User: The target is a DUF86 domain-containing protein: MSREYNLYLRDILEAIGRINRYTRGMNYEEFLANDLVQGGVIRNLMVIGEAVKLIPEPLKCEHADISWRKIAGMRDILIHAYFGIHNEII
The starting nanobody, numbered sequentially along its chain, is: QVQLVESGGGSVQAGGSLRLSCAASGTNFIILVAGWFRQAPGKEREGVAALSSNGGSTYYADSVKGRFTVSLDNAKNTVYLQMNSLKPEDTALYYCAALIWERIGPGTYTYNPYWGQGTQVTVSA

Advisor: All structures and binding effects discussed here are predictions, with none drawn from measurement.

User: In the binder's CDR3, Thr110 hydrogen-bonds to target Lys70. Does T110Y improve binding?

Advisor: No, predicted binding is far worse, so the starting design remains the parent. The variant has no reliable pose. A bulky ring may not fit where the small threonine reaches Lys70.

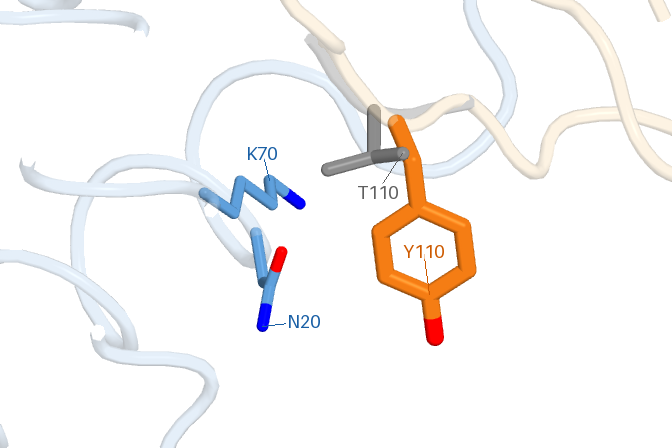
T110Y overlaid on the parent's pose near target Asn20 and Lys70, with the old side chain gray, the new one orange and target residues blue. Throughout, dashed lines are the polar contacts of just the one model drawn; the text goes by what most predictions agree on, which may be fewer bonds.

User: CDR3's Trp101 rests against target Ile19, Thr23 and Phe31. Classify the effect of W101M on binding.

Advisor: Increased, as predicted, making this the new parent. Met101 keeps Phe31 and gains a backbone hydrogen bond to target Tyr28. Binder Asn28 also bonds to Tyr28, and binder Ser53 to target Gln38, although some CDR3 contacts disappear. The slimmer, flexible side chain may let the loops settle differently.

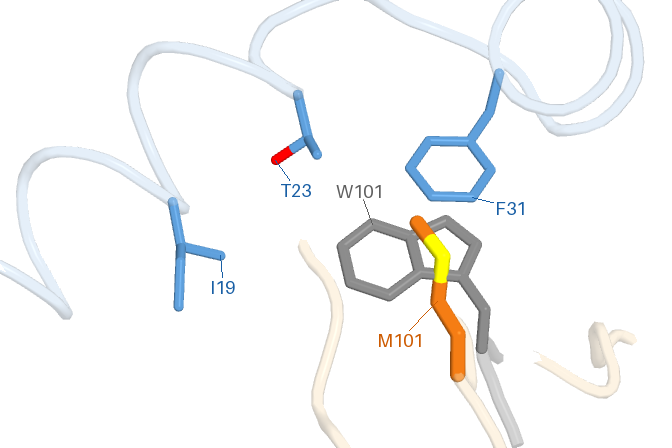
W101M beside target Ile19, Thr23 and Phe31.

User: Binder Phe29 and Thr58 graze target Tyr28 and Ile85 respectively, Ala50 meets Ala81, and Tyr111 covers Ile19, Val41 and Leu45. With F29I, A50M, T58Y and Y111N, would binding get stronger?

Advisor: No, it is expected to weaken, and the parent stays. Asn111 bonds to target Lys70 through backbone but retains only Leu45 of its hydrophobic partners, while the other new residues hardly reach the target. Losing the ring plausibly hurts, though no swap is isolated.

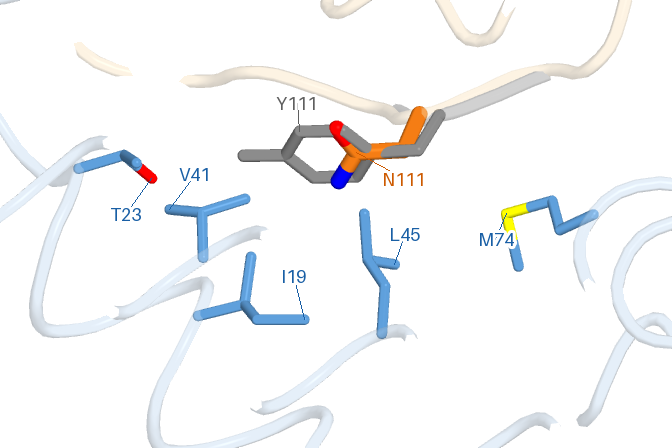
Y111N among target Ile19, Thr23, Val41, Leu45 and Met74.

User: Binder Gly56 has no lasting contact, Tyr59 lies against target Gly84 and Ile85, Gly107 skims Thr23 through Met26, and Tyr111 covers its hydrophobic patch. Do G56L, Y59T, G107R and Y111F do anything to binding?

Advisor: Yes, they weaken it in the prediction and are dropped. Phe111 keeps the patch, Leu56 finds no steady partner, and Thr59 and Arg107 bond to the target backbone at His80 and Gly25. Binder Asn54 loses target Asp35 and Gln38, which may outweigh those gains.

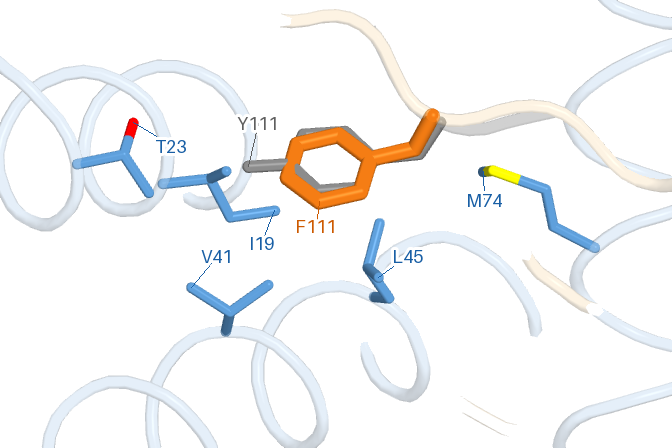
Y111F among target Ile19, Thr23, Val41, Leu45 and Met74.

User: CDR2's Asn54 touches target Asp35 and Gln38, with a backbone hydrogen bond to the latter. Does N54L strengthen or weaken the complex?

Advisor: It strengthens the modelled complex and is carried forward. Leu54 gives up the bond but keeps both neighbours and reaches target Ile42, which binder Val33 releases. Leucine probably suits that nonpolar helix surface better than an amide.

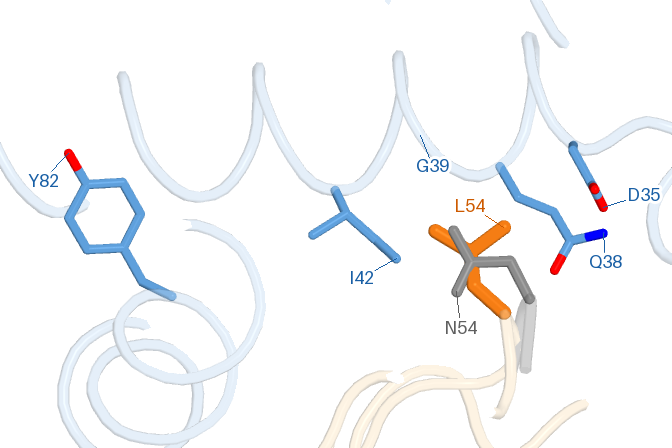
N54L near target Asp35, Gln38, Gly39, Ile42 and Tyr82.

User: Binder Gly56 brushes target Glu88, and CDR3's Leu99 nestles against Met74 and Leu78. Do G56S and L99R improve binding?

Advisor: No, predicted binding is much worse, so the parent stands. No dependable pose emerges. Burying a charge against methionine and leucine is a likely problem, but Ser56 could contribute.

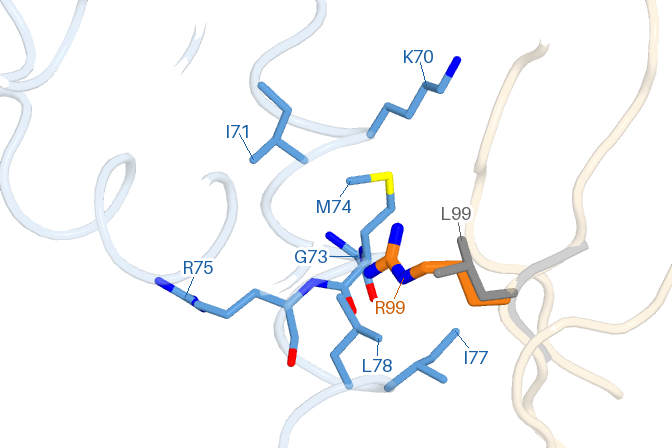
L99R overlaid on the parent's pose near target Lys70, Met74, Ile77 and Leu78.

User: Binder Asn28 bonds to target Tyr28, Ile30 touches Tyr28, Phe31 and Leu32, Leu54 meets Asp35, Gln38 and Ile42, and Tyr59 contacts His80, Phe83 and Gly84. Classify the effect of N28W, I30M, L54Y and Y59N.

Advisor: Predicted binding is greatly decreased, and none is kept. The pose is too uncertain to read contacts from. Two new aromatic rings might crowd the interface, but blame cannot be assigned.

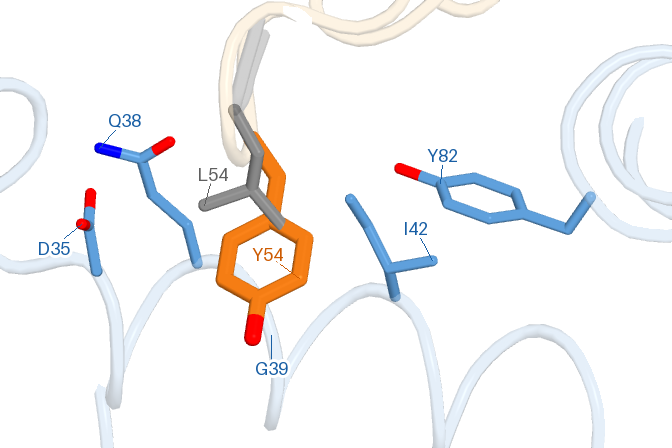
L54Y near target Asp35, Gln38, Gly39, Ile42 and Tyr82.

User: Binder Ala50 and Tyr59 both touch target His80, Tyr109 contacts Thr23 and Tyr28 and bonds to Met26's backbone, and Pro113 meets Lys70 and Gly73. With A50V, Y59N, Y109F and P113F, would binding get stronger?

Advisor: Yes, it is predicted to, and all four enter the parent. Val50 spans target Ile77, His80, Ala81 and Ile85, while Asn59 bonds to the backbone of His80 and Ala81. Phe109 keeps Thr23 and Tyr28 without the hydrogen bond, and Phe113 covers Gly73, Met74 and Ile77. Fuller hydrophobic coverage and the backbone bonds probably help, though credit belongs to the set.

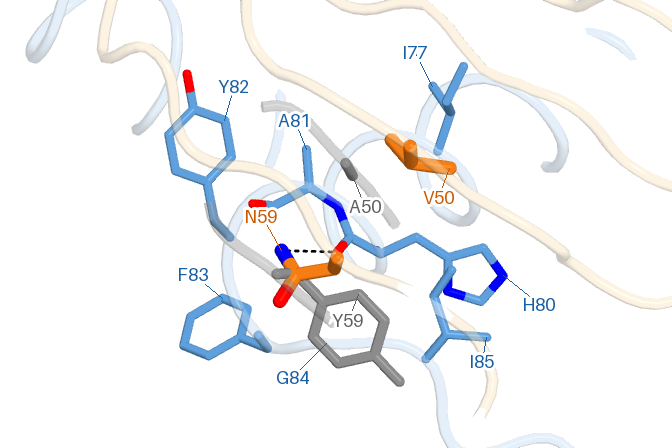
Y59N and A50V beside target Ile77, His80, Ala81, Tyr82, Gly84 and Ile85.

User: CDR1's Ala34 just reaches target Ile77. Does A34S do anything to binding?

Advisor: Not really, it's computed to be about neutral, and Ala34 stays. Serine makes the same faint contact, its hydroxyl apparently finding no partner on the target.

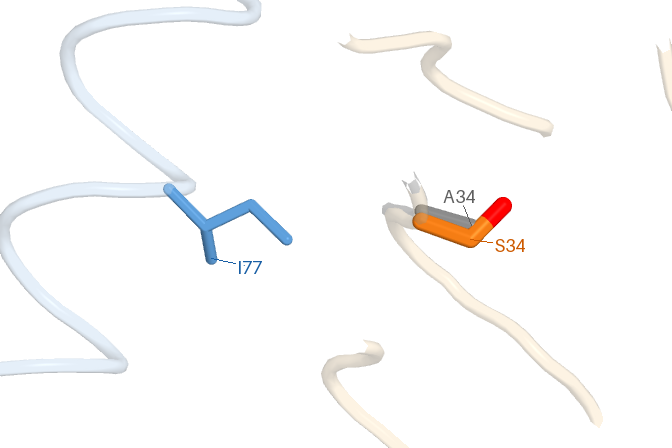
A34S beside target Ile77.

User: CDR3's Ile100 and Asn112 have no consistent target contacts. Do I100A and N112E strengthen or weaken the complex?

Advisor: They strengthen it in the prediction, giving a new parent. Glu112 forms a salt bridge with target Lys70, while Ala100 still has no steady contact. The charge pairing is the likelier cause, although alanine could affect loop shape.

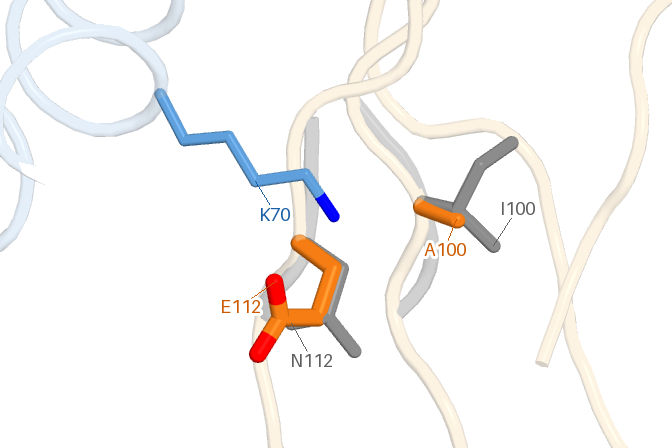
N112E and I100A with target Lys70.

User: CDR3's Arg103 leans on target Tyr28 and shares a backbone hydrogen bond with it, while Phe109 touches Thr23 and Tyr28. Do R103Y and F109V improve binding?

Advisor: No, modelled binding is far worse, and both are discarded. Tyr103 loses steady contact and Val109 scarcely reaches Thr23. Binder Asn28 and Met101 also lose their bonds to Tyr28, suggesting that the contacts around this target residue depend on one another.

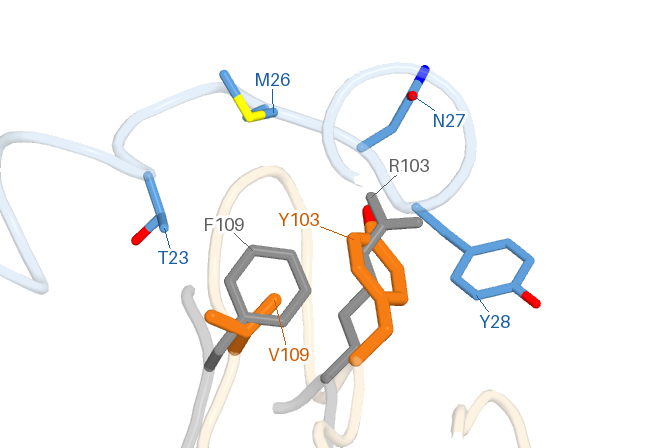
R103Y and F109V near target Thr23, Met26, Asn27 and Tyr28.

User: Binder Phe29 grazes target Tyr28, Arg103 holds that same residue, Val50 spans Ile77, His80, Ala81 and Ile85, and Leu99 meets Met74 and Leu78. Classify the effect of F29Y, V50S, L99M and R103K.

Advisor: Sharply decreased, by prediction, leaving the parent unchanged. Tyr29 and Lys103 make backbone bonds to Tyr28, and Met99 trades Leu78 for Leu45. Ser50 bonds to His80 and Ala81 but loses both isoleucines, and the binder's framework lets go of His80 and Asn87. The new hydrogen bonds may not repay the lost packing, though the four swaps cannot be separated.

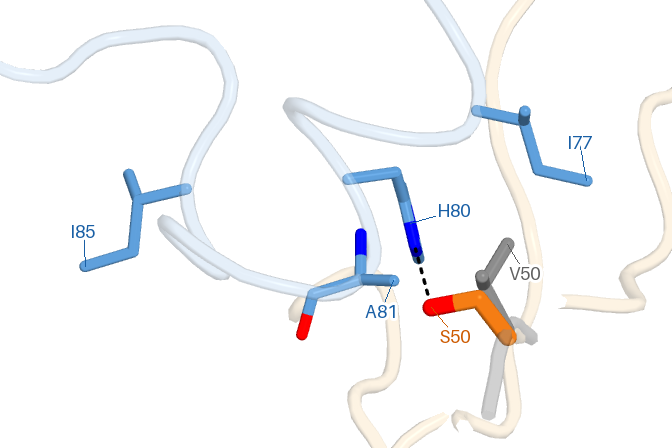
V50S among target Ile77, His80, Ala81 and Ile85.

User: Binder Ala34 skims target Ile77, and Tyr111 covers Ile19, Val41 and Leu45. With A34L and Y111A, would binding get stronger?

Advisor: No, it is expected to weaken greatly, so neither is kept. Leu34 gains nothing, Ala111 retains only Leu45, and binder Met101 exchanges target Tyr28 for Val41. Removing the ring probably leaves a hollow, though the larger Leu34 could also strain the nanobody.

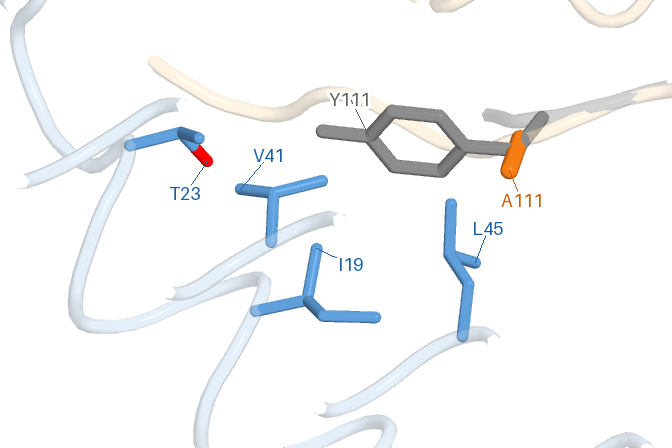
Y111A near target Ile19, Thr23, Val41 and Leu45.

User: Binder Met101 lies against target Tyr28 and Phe31, with a backbone bond to Tyr28. Does M101R do anything to binding?

Advisor: Yes, it severely weakens predicted binding, and Met101 stays. No trustworthy pose remains. This largely nonpolar site accommodates methionine and, less well, tryptophan, so arginine's charge is the likely obstacle.

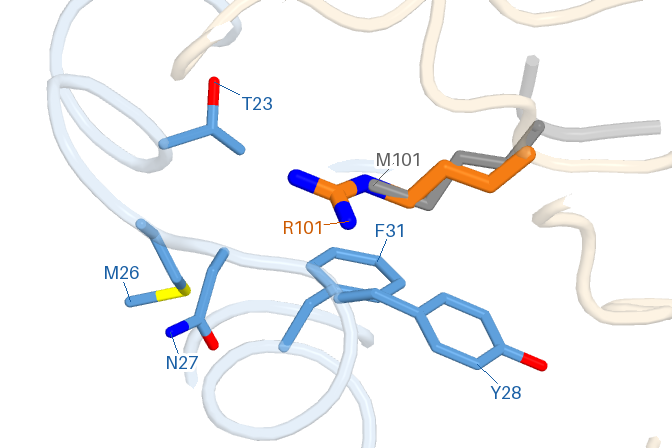
M101R near target Thr23, Met26, Asn27, Tyr28 and Phe31.

User: Binder Leu54 now touches target Phe31, Gln38 and Ile42. Does L54Y alone strengthen or weaken the complex?

Advisor: It weakens the modelled complex, so leucine remains. Tyr54 keeps Gln38, reaches Leu32 and makes a backbone bond with Tyr82, but leaves Phe31 and Ile42. The ring seems too large for leucine's niche.

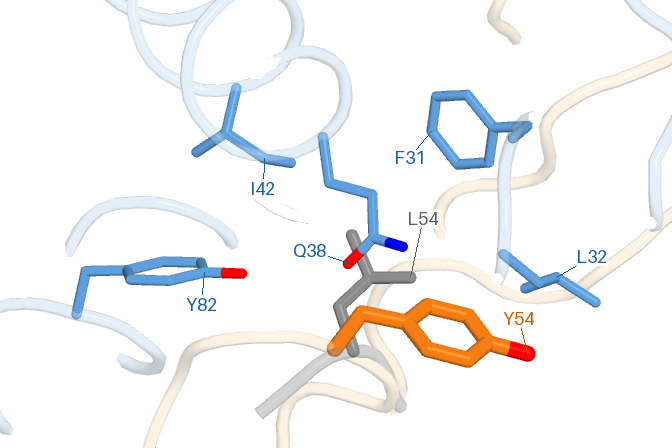
L54Y among target Phe31, Leu32, Gln38, Ile42 and Tyr82.

User: CDR1's Phe29 makes only glancing contact with target Tyr28. Does F29L improve binding?

Advisor: No, predicted binding is far worse, and Phe29 stays. Leu29 gains a backbone bond to Tyr28, while binder Met101 stops resting against it. These small changes don't explain so large a drop; phenylalanine may support the loop's shape.

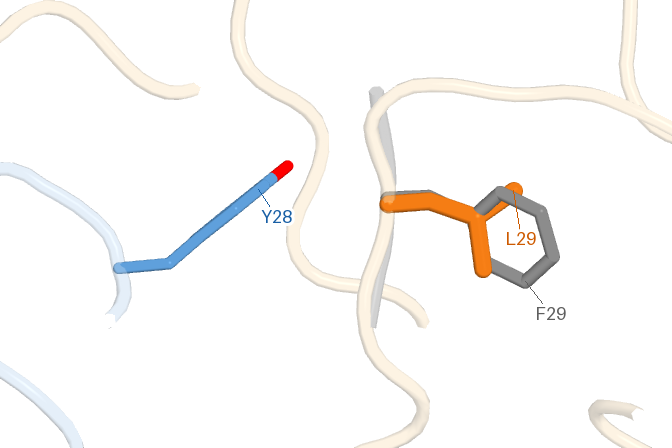
F29L beside target Tyr28.

User: Which design is best overall?

Advisor: The one carrying A50V, N54L, Y59N, I100A, W101M, Y109F, N112E and P113F. It is predicted to bind far better than the start, with a confidently modelled interface. Its sequence is: QVQLVESGGGSVQAGGSLRLSCAASGTNFIILVAGWFRQAPGKEREGVAVLSSLGGSTNYADSVKGRFTVSLDNAKNTVYLQMNSLKPEDTALYYCAALAMERIGPGTFTYEFYWGQGTQVTVSA

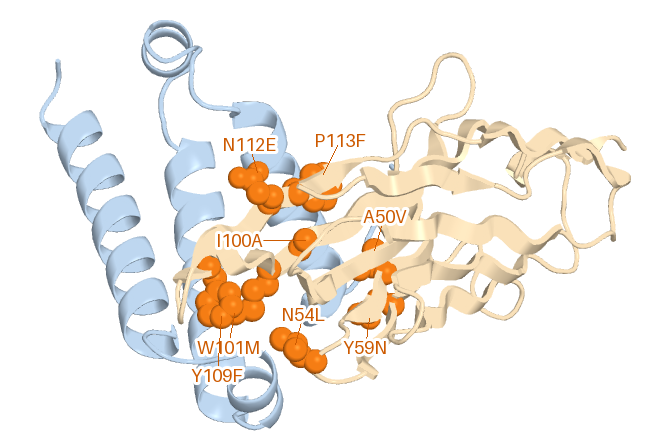
The final complex, with the target pale blue, the binder pale orange and side chains changed from the start as orange spheres.

User: What does this target want from a binder?

Advisor: The predictions favor hydrophobic side chains of the right size over its helices. Binder Ile30, Leu54 and Met101 gather around target Phe31, with single swaps supporting leucine at 54 and methionine at 101. Evidence from combined swaps favors an aromatic at binder 111 over Ile19, Val41 and Leu45, and Val50, Leu99 and Phe113 along the helix bearing Met74 and Ile77.

Polar contacts complete the modelled interface: binder Glu112 pairs with target Lys70, and Asn59 bonds to the backbone of His80 and Ala81. Binder Asn28, Met101 and Arg103 make backbone bonds with target Tyr28, which binder Phe109 also touches.

The predictions argue against arginine at binder 101 and probably 99, tyrosine at 54 or 110, and probably small residues at 109 or 111. They also favor keeping Phe29, despite how little of the target it touches.